# Mutations at the interface of a minibinder with a hemagglutinin/amebocyte aggregation factor-like protein

The binder covers a surface of aromatic and methionine side chains on β-strands, bordered by a proline-rich loop and more polar loops. This surface belongs to the target, a hemagglutinin/amebocyte aggregation factor-like protein from Spirurina. All structures and binding outcomes described here are computed rather than measured.

Target sequence: MILINERIYWLATFNWILIGVFAICPLSKQIPPPICAFLFDNYECSGSFYMVKENIEEWNIDEIWNNRVTMAILRPDCYLDLYDGSNLTDSHRYLGGDISEGNVYDLSWYSFANRTTSYYCQCSP

Starting binder, 92 residues: QMKNDLYDSFSPEEQERFREGRGEYREENKGLSADELADVFGLNDEEKDVFKKLFEDPSGRNVSPEELKEFESSAGQKMAFRFGLYPDLEQQ

Structure prediction before any mutation:
């Protein structure tokens, strides 16, 4: 009778913790009002997050977040319009209306990663 | 020449509604307060203090870099884990 399995088990669980820290995106249907979306400054929902409140305009996102948004997770009843310029100007990407599970948007798929300077969120009543 | 703008792909009615922006707010929205959201996410008192600042100013400019780093390492996992479950507005 040997306790090596307990040591191996702890090493395995430690490795699982390290591997899993950056691999889980939240399910969009679990996002509660008044949150419209979570924005992230790295892929796979890792890095810092930014809480977008529903029914609000942001005309000039703070320098800390300017041109850093790479992913968005959108509550299903909300629409988010991301703009390259300040004051809701220049190229933009309108997110929403896609009822795929998760409502997870990798902005590189839209050639819009690291380009957001302003945004507008609107949620359905 | 092709515009890659998702906005242009929506119907004229959807574009008009979004562009107006009025009357589309959720008047009956009873969204959670920052305190209630923090409770949903299972945050402790120190994490809740930082969370409320981030809820009020999502850029995080009102949170010191050290506070933000500690918050993200401890509360980020709690928030990510909680999102993997059905919402229950009461804490366990």

Each candidate mutates the reference, which is the best binder so far and initially the starting design.

## 1. Position 32

Changing leucine 32 to tyrosine improves predicted binding, and this candidate becomes the reference. The binder loop keeps its backbone hydrogen bond to target Pro33, while the new ring rests against target Pro32 and Pro33. Aromatic rings pair well with proline, which may explain the gain.

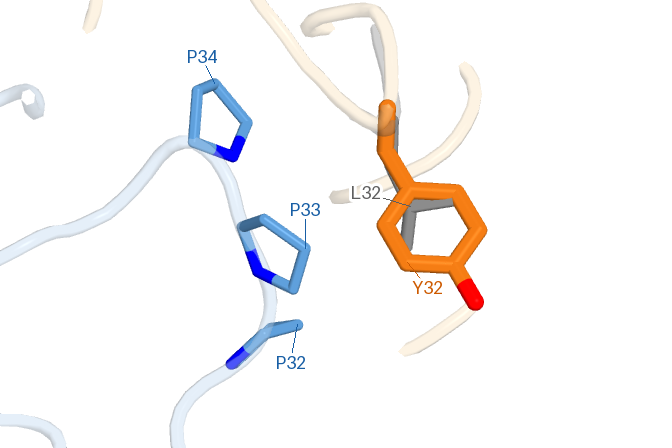
Leucine 32 to tyrosine beside target Pro32, Pro33 and Pro34, with the old side chain gray, the new one orange and target residues blue. The close-ups each come from a single predicted structure, whose polar contacts are dashed; only those that persist from model to model count as bonds in the text.

## 2. Position 84

Modelling places glycine 84 to glutamine level with the reference, which stands. This helix 5 position previously lacks a stable contact, and glutamine only grazes target Ile24, Pro26 and Leu27.

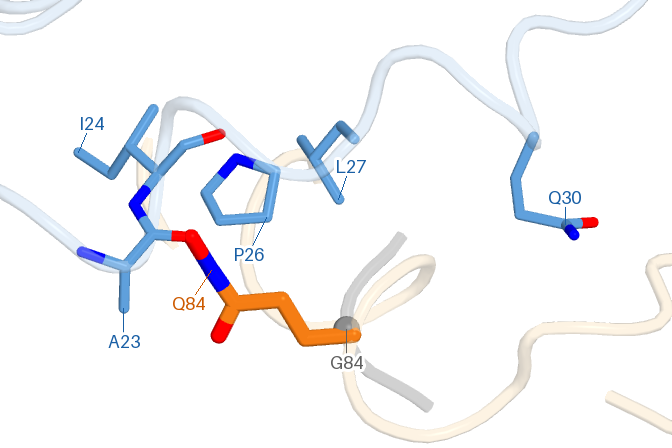
Glycine 84 to glutamine near target Ile24, Pro26 and Leu27.

## 3. Positions 77 and 83

Computed binding is far weaker for glutamine 77 to glycine with phenylalanine 83 to isoleucine, and both are discarded. In helix 5 of the reference, Gln77 has no lasting target contact, whereas Phe83 lies against target Pro26, Gln30, Ile31, Pro32 and Phe38. The candidate cannot be placed reliably on the target. Glycine may destabilize the helix, but the effects of the two mutations cannot be separated.

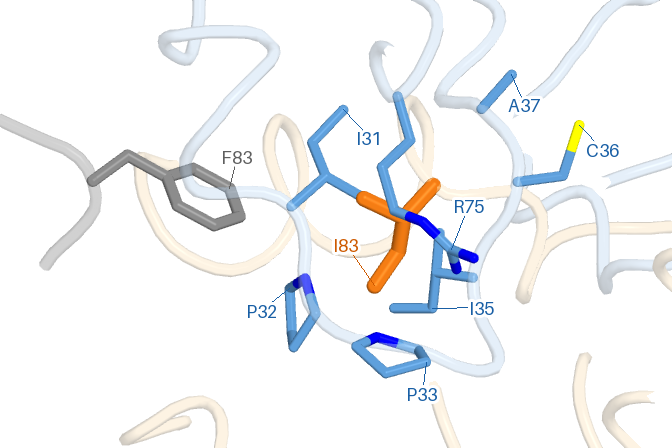
Phenylalanine 83 to isoleucine, overlaid on the reference pose, near target Ile31, Pro32 and Pro33.

## 4. Position 87

If we change proline 87 to aspartate, predicted binding holds steady, so proline stays. This binder loop position gains a contact with target Lys29. The charges are complementary, but exposure to water may limit the benefit.

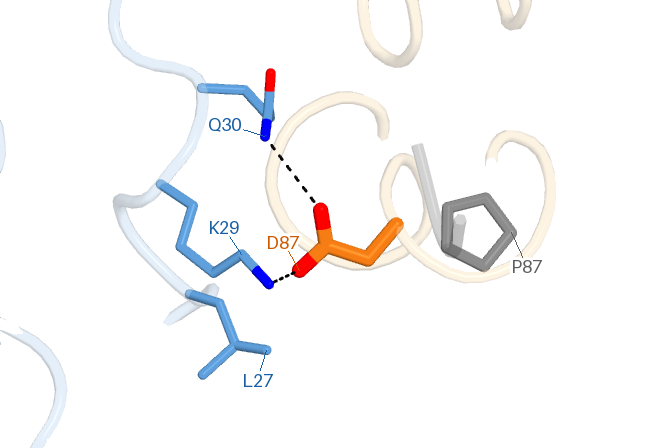
Proline 87 to aspartate near target Leu27, Lys29 and Gln30.

## 5. Positions 10 and 76

All told, phenylalanine 10 to methionine with glycine 76 to lysine leaves expected binding about the same, and the reference stands. Binder loop residue 10 trades a glancing contact with target Tyr79 for one with Tyr94. In helix 5, where glycine has no regular partner, Lys76 reaches target Phe49 and hydrogen-bonds to the Gly47 backbone. Binder Arg61 meanwhile loses its packing against target Asp62, so gains and losses may cancel.

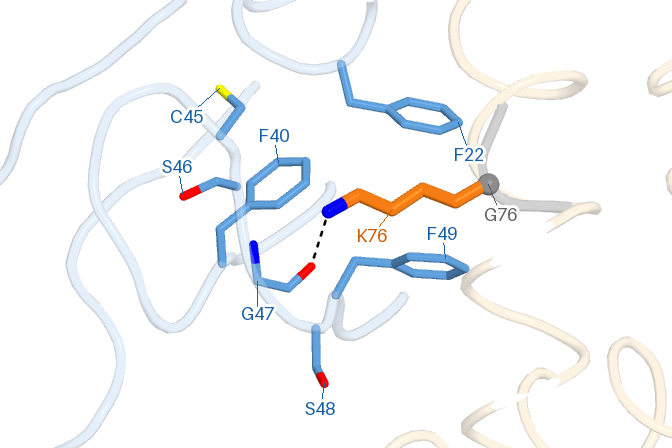
Glycine 76 to lysine near target Phe40, Gly47 and Phe49.

## 6. Position 72

Against the reference, glutamate 72 to glutamine is predicted to bind worse and is dropped. This helix 5 residue retains its hydrogen bonding and packing with target Ser48, and adds backbone hydrogen bonds to target Gly47 and Ser48. These local contacts do not explain the decline, although the binder shifts and its Arg61 no longer packs against target Asp62.

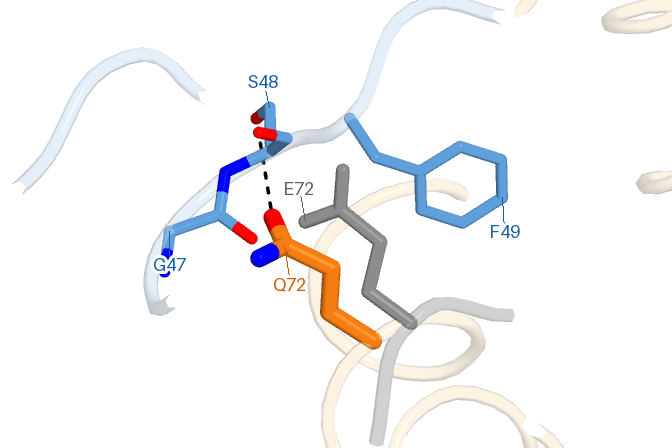
Glutamate 72 to glutamine beside target Gly47, Ser48 and Phe49.

## 7. Positions 55 and 61

Prediction puts phenylalanine 55 to tryptophan with arginine 61 to lysine on a par with the reference, and neither is kept. Trp55 in helix 4 preserves the contacts with target Pro34, Met51 and Lys53 and adds Ile35. Binder loop residue Lys61 retains the salt bridge to target Asp62 without arginine's packing, and binder Phe83 loses contact with target Pro32.

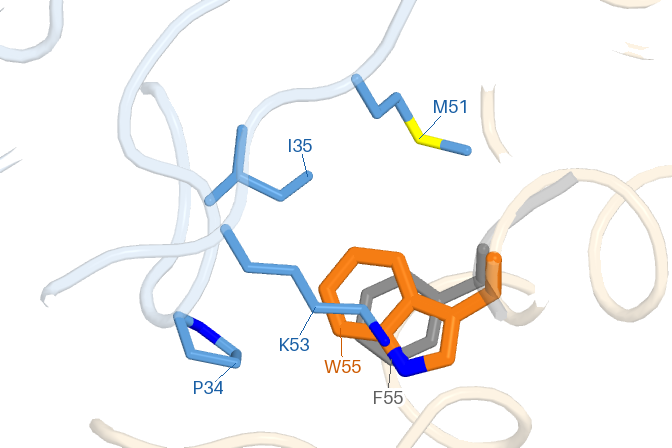
Phenylalanine 55 to tryptophan among target Pro34, Ile35, Met51 and Lys53.

## 8. Position 51

For phenylalanine 51 to tryptophan, computed binding is weaker, so phenylalanine remains. Either ring on helix 4 meets target Met51. With tryptophan, binder Phe41 loses its contact with target Ile35, although new contacts form elsewhere. The larger ring may disturb the neighboring hydrophobic packing.

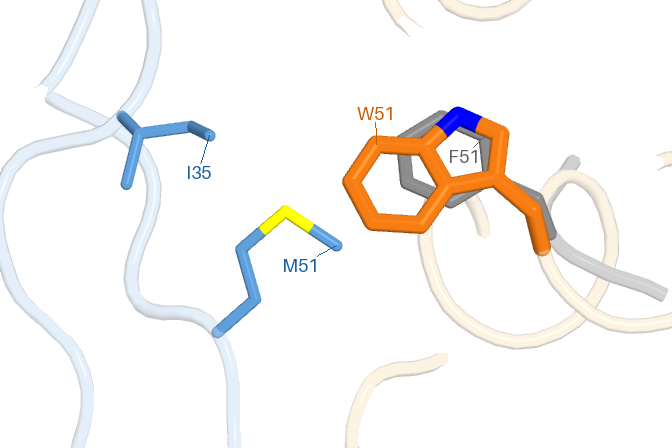
Phenylalanine 51 to tryptophan near target Ile35 and Met51.

## 9. Position 71

If we change phenylalanine 71 to glutamine, predicted binding becomes far looser, and the mutation is rejected. Phe71 in helix 5 sits against target Phe49, whereas the candidate has no dependable bound arrangement. A polar amide probably cannot replace this aromatic pairing.

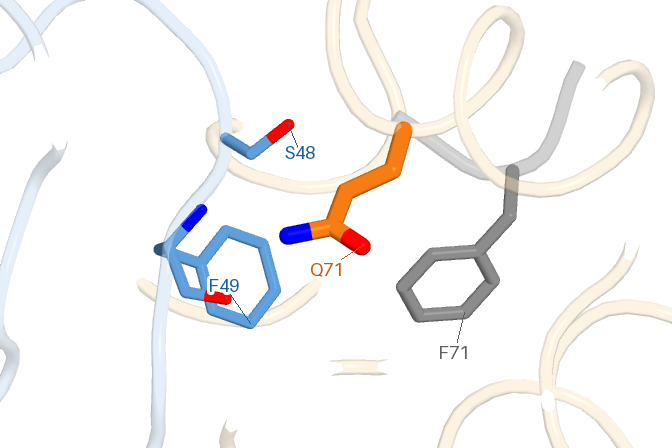
Phenylalanine 71 to glutamine, overlaid on the reference pose, beside target Ser48 and Phe49.

## 10. Positions 59 and 83

Overall, serine 59 to lysine with phenylalanine 83 to tyrosine is expected to weaken binding greatly, and both are discarded. Binder loop residue 59 gives up its backbone hydrogen bond to target Trp65, forming instead a salt bridge with Glu58 and a hydrogen bond to the Asn60 backbone. Binder Tyr83 stays against target Gln30, Ile31 and Pro32 but loses Pro26 and Phe38. Either the altered loop contacts or a hydroxyl in a largely nonpolar site could be responsible.

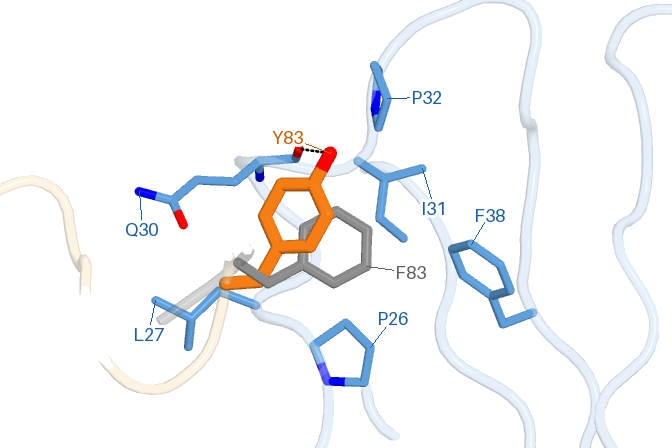
Phenylalanine 83 to tyrosine near target Pro26, Gln30, Ile31, Pro32 and Phe38.

## 11. Positions 76 and 83

Combining glycine 76 to lysine with phenylalanine 83 to isoleucine improves predicted binding, and both enter the reference. Binder Lys76 lies along target Phe40 and Phe49 and hydrogen-bonds to the Gly47 backbone, contacts that suit a hydrocarbon stem with a polar tip. Binder Ile83 keeps target Pro26 and Phe38, gives up the ring's other packing, and gains a backbone hydrogen bond to target Ser28.

Neither mutation earns the credit alone. Each brings no gain with a different partner in candidates 3 and 5, which suggests that their effects depend on context.

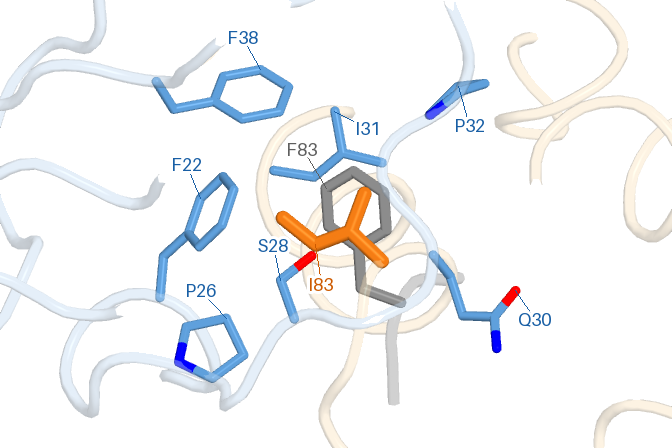
Phenylalanine 83 to isoleucine near target Pro26, Ser28 and Phe38.

## 12. Position 84

Modelling ranks glycine 84 to threonine level with the reference, so glycine stays. Threonine replaces faint contacts along target Pro26, Leu27 and Ser28 with firmer packing against Pro26, apparently too little to matter.

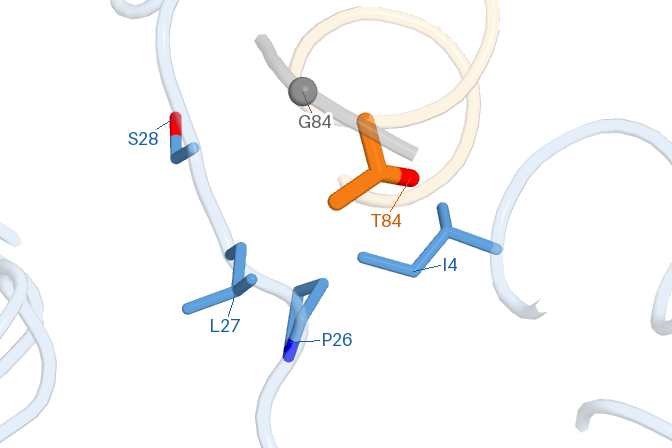
Glycine 84 to threonine beside target Pro26, Leu27 and Ser28.

## 13. Position 80

Computed binding is tighter for alanine 80 to methionine, which is carried forward. From helix 5, alanine only brushes target Pro26, whereas methionine settles against Pro26, Phe38 and Phe40. Its long, flexible side chain probably fills hydrophobic space that alanine leaves open.

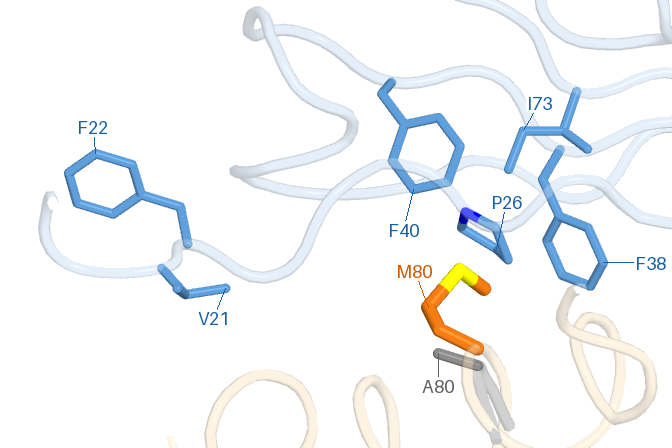
Alanine 80 to methionine among target Pro26, Phe38 and Phe40.

## 14. Positions 55 and 87

If we change phenylalanine 55 to tryptophan and proline 87 to aspartate, modelled binding stays about the same, and neither is adopted. Binder Trp55 again adds target Ile35, while binder Asp87 only skims target Lys29. Binder Pro58 loses its contact with target Met51, possibly offsetting any gain.

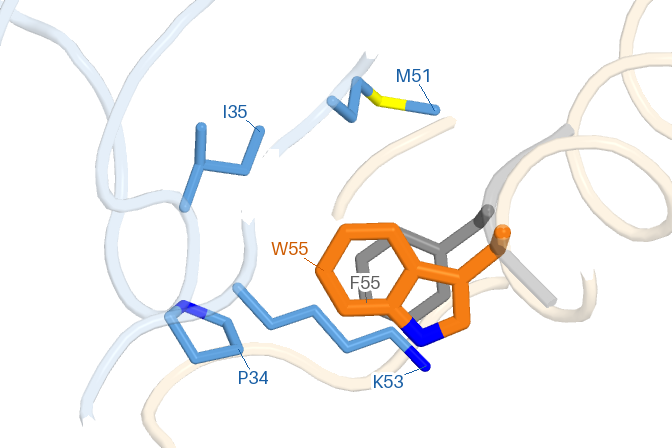
Phenylalanine 55 to tryptophan beside target Pro34, Ile35, Met51 and Lys53.

## 15. Positions 31 and 55

On balance, glycine 31 to aspartate with phenylalanine 55 to tryptophan makes little difference to predicted binding, and the reference stands. Binder loop position 31, previously without a stable contact, now places a negative charge near target Glu54. Trp55 once more reaches target Ile35, and binder Pro58 parts from target Met51. Neither the possible repulsion nor the added packing shows in the net result.

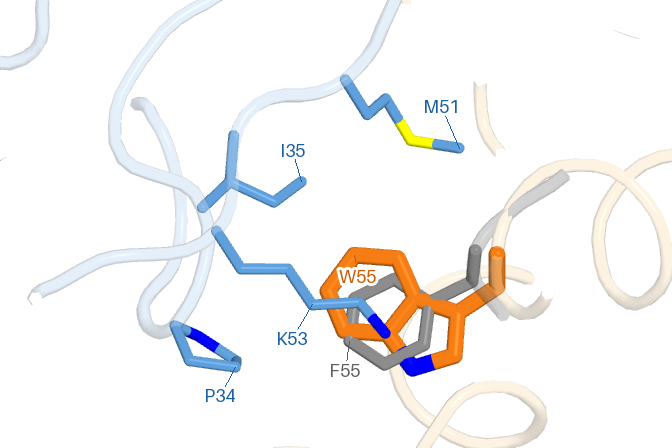
Phenylalanine 55 to tryptophan with target Pro34, Ile35, Met51 and Lys53.

## 16. Position 32

Tyrosine 32 to phenylalanine is predicted to be equivalent to the reference, so tyrosine remains. In the current reference, Tyr32 rests against target Pro33. Phenylalanine covers target Pro32 as well and forms a backbone hydrogen bond with Pro33. The ring therefore seems to matter more than the hydroxyl.

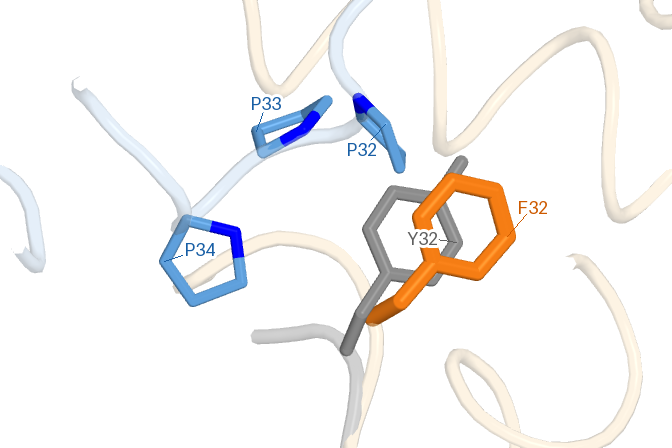
Tyrosine 32 to phenylalanine beside target Pro32, Pro33 and Pro34.

## 17. Position 81

Computation places phenylalanine 81 to methionine level with the reference, which is retained. Neither side chain at this helix 5 position makes sustained contact with the target, consistent with the neutral result.

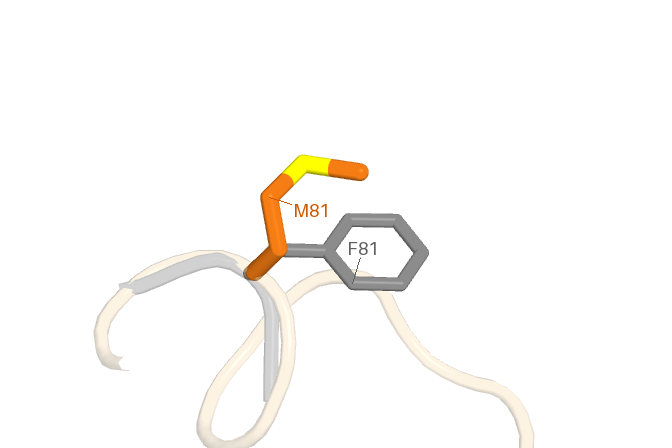
Phenylalanine 81 to methionine, with no target residue close enough to be drawn.

## The final design and what the target favors

The best design is candidate 13, which carries leucine 32 to tyrosine, glycine 76 to lysine, alanine 80 to methionine and phenylalanine 83 to isoleucine. It is predicted to bind far better than the starting design, and its interface is modelled with confidence.

Final binder: QMKNDLYDSFSPEEQERFREGRGEYREENKGYSADELADVFGLNDEEKDVFKKLFEDPSGRNVSPEELKEFESSAKQKMMFRIGLYPDLEQQ

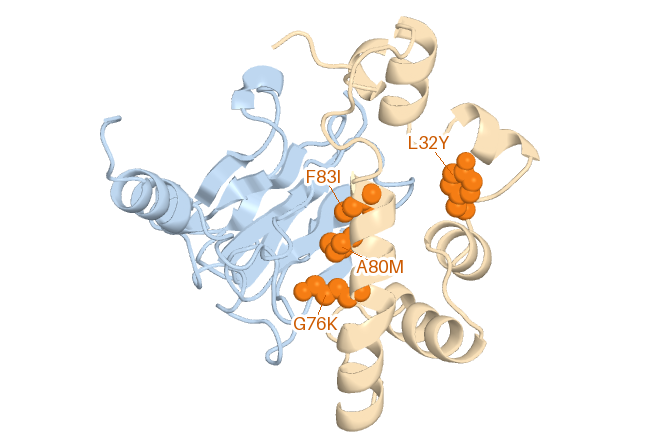
The final complex, with the target pale blue, the binder pale orange and side chains that differ from the start as orange spheres.

The predictions favor a binder whose helix 5 covers target Pro26, Phe38, Phe40 and Phe49 with nonpolar surface. That means an aromatic ring at binder position 71, a long hydrophobic side chain at 80 beside the unmutated Met79, and lysine at 76 together with isoleucine at 83. Glutamate is preferred to glutamine at 72, facing target Ser48.

Along the target's proline-rich loop and Met51, the models favor tyrosine or phenylalanine at binder position 32 and phenylalanine at 51, and accept phenylalanine or tryptophan at 55. Binder Leu37 and Phe41 also pack here but are untested. At the polar edge, binder Ser59 hydrogen-bonds through its backbone to target Trp65, and a positive side chain at 61 pairs with target Asp62.

The predictions argue against glutamine at binder position 71, tryptophan at 51, and the binder combinations Gly77 with Ile83 and Lys59 with Tyr83. Added peripheral contacts from positions 84 and 87 bring no clear predicted gain.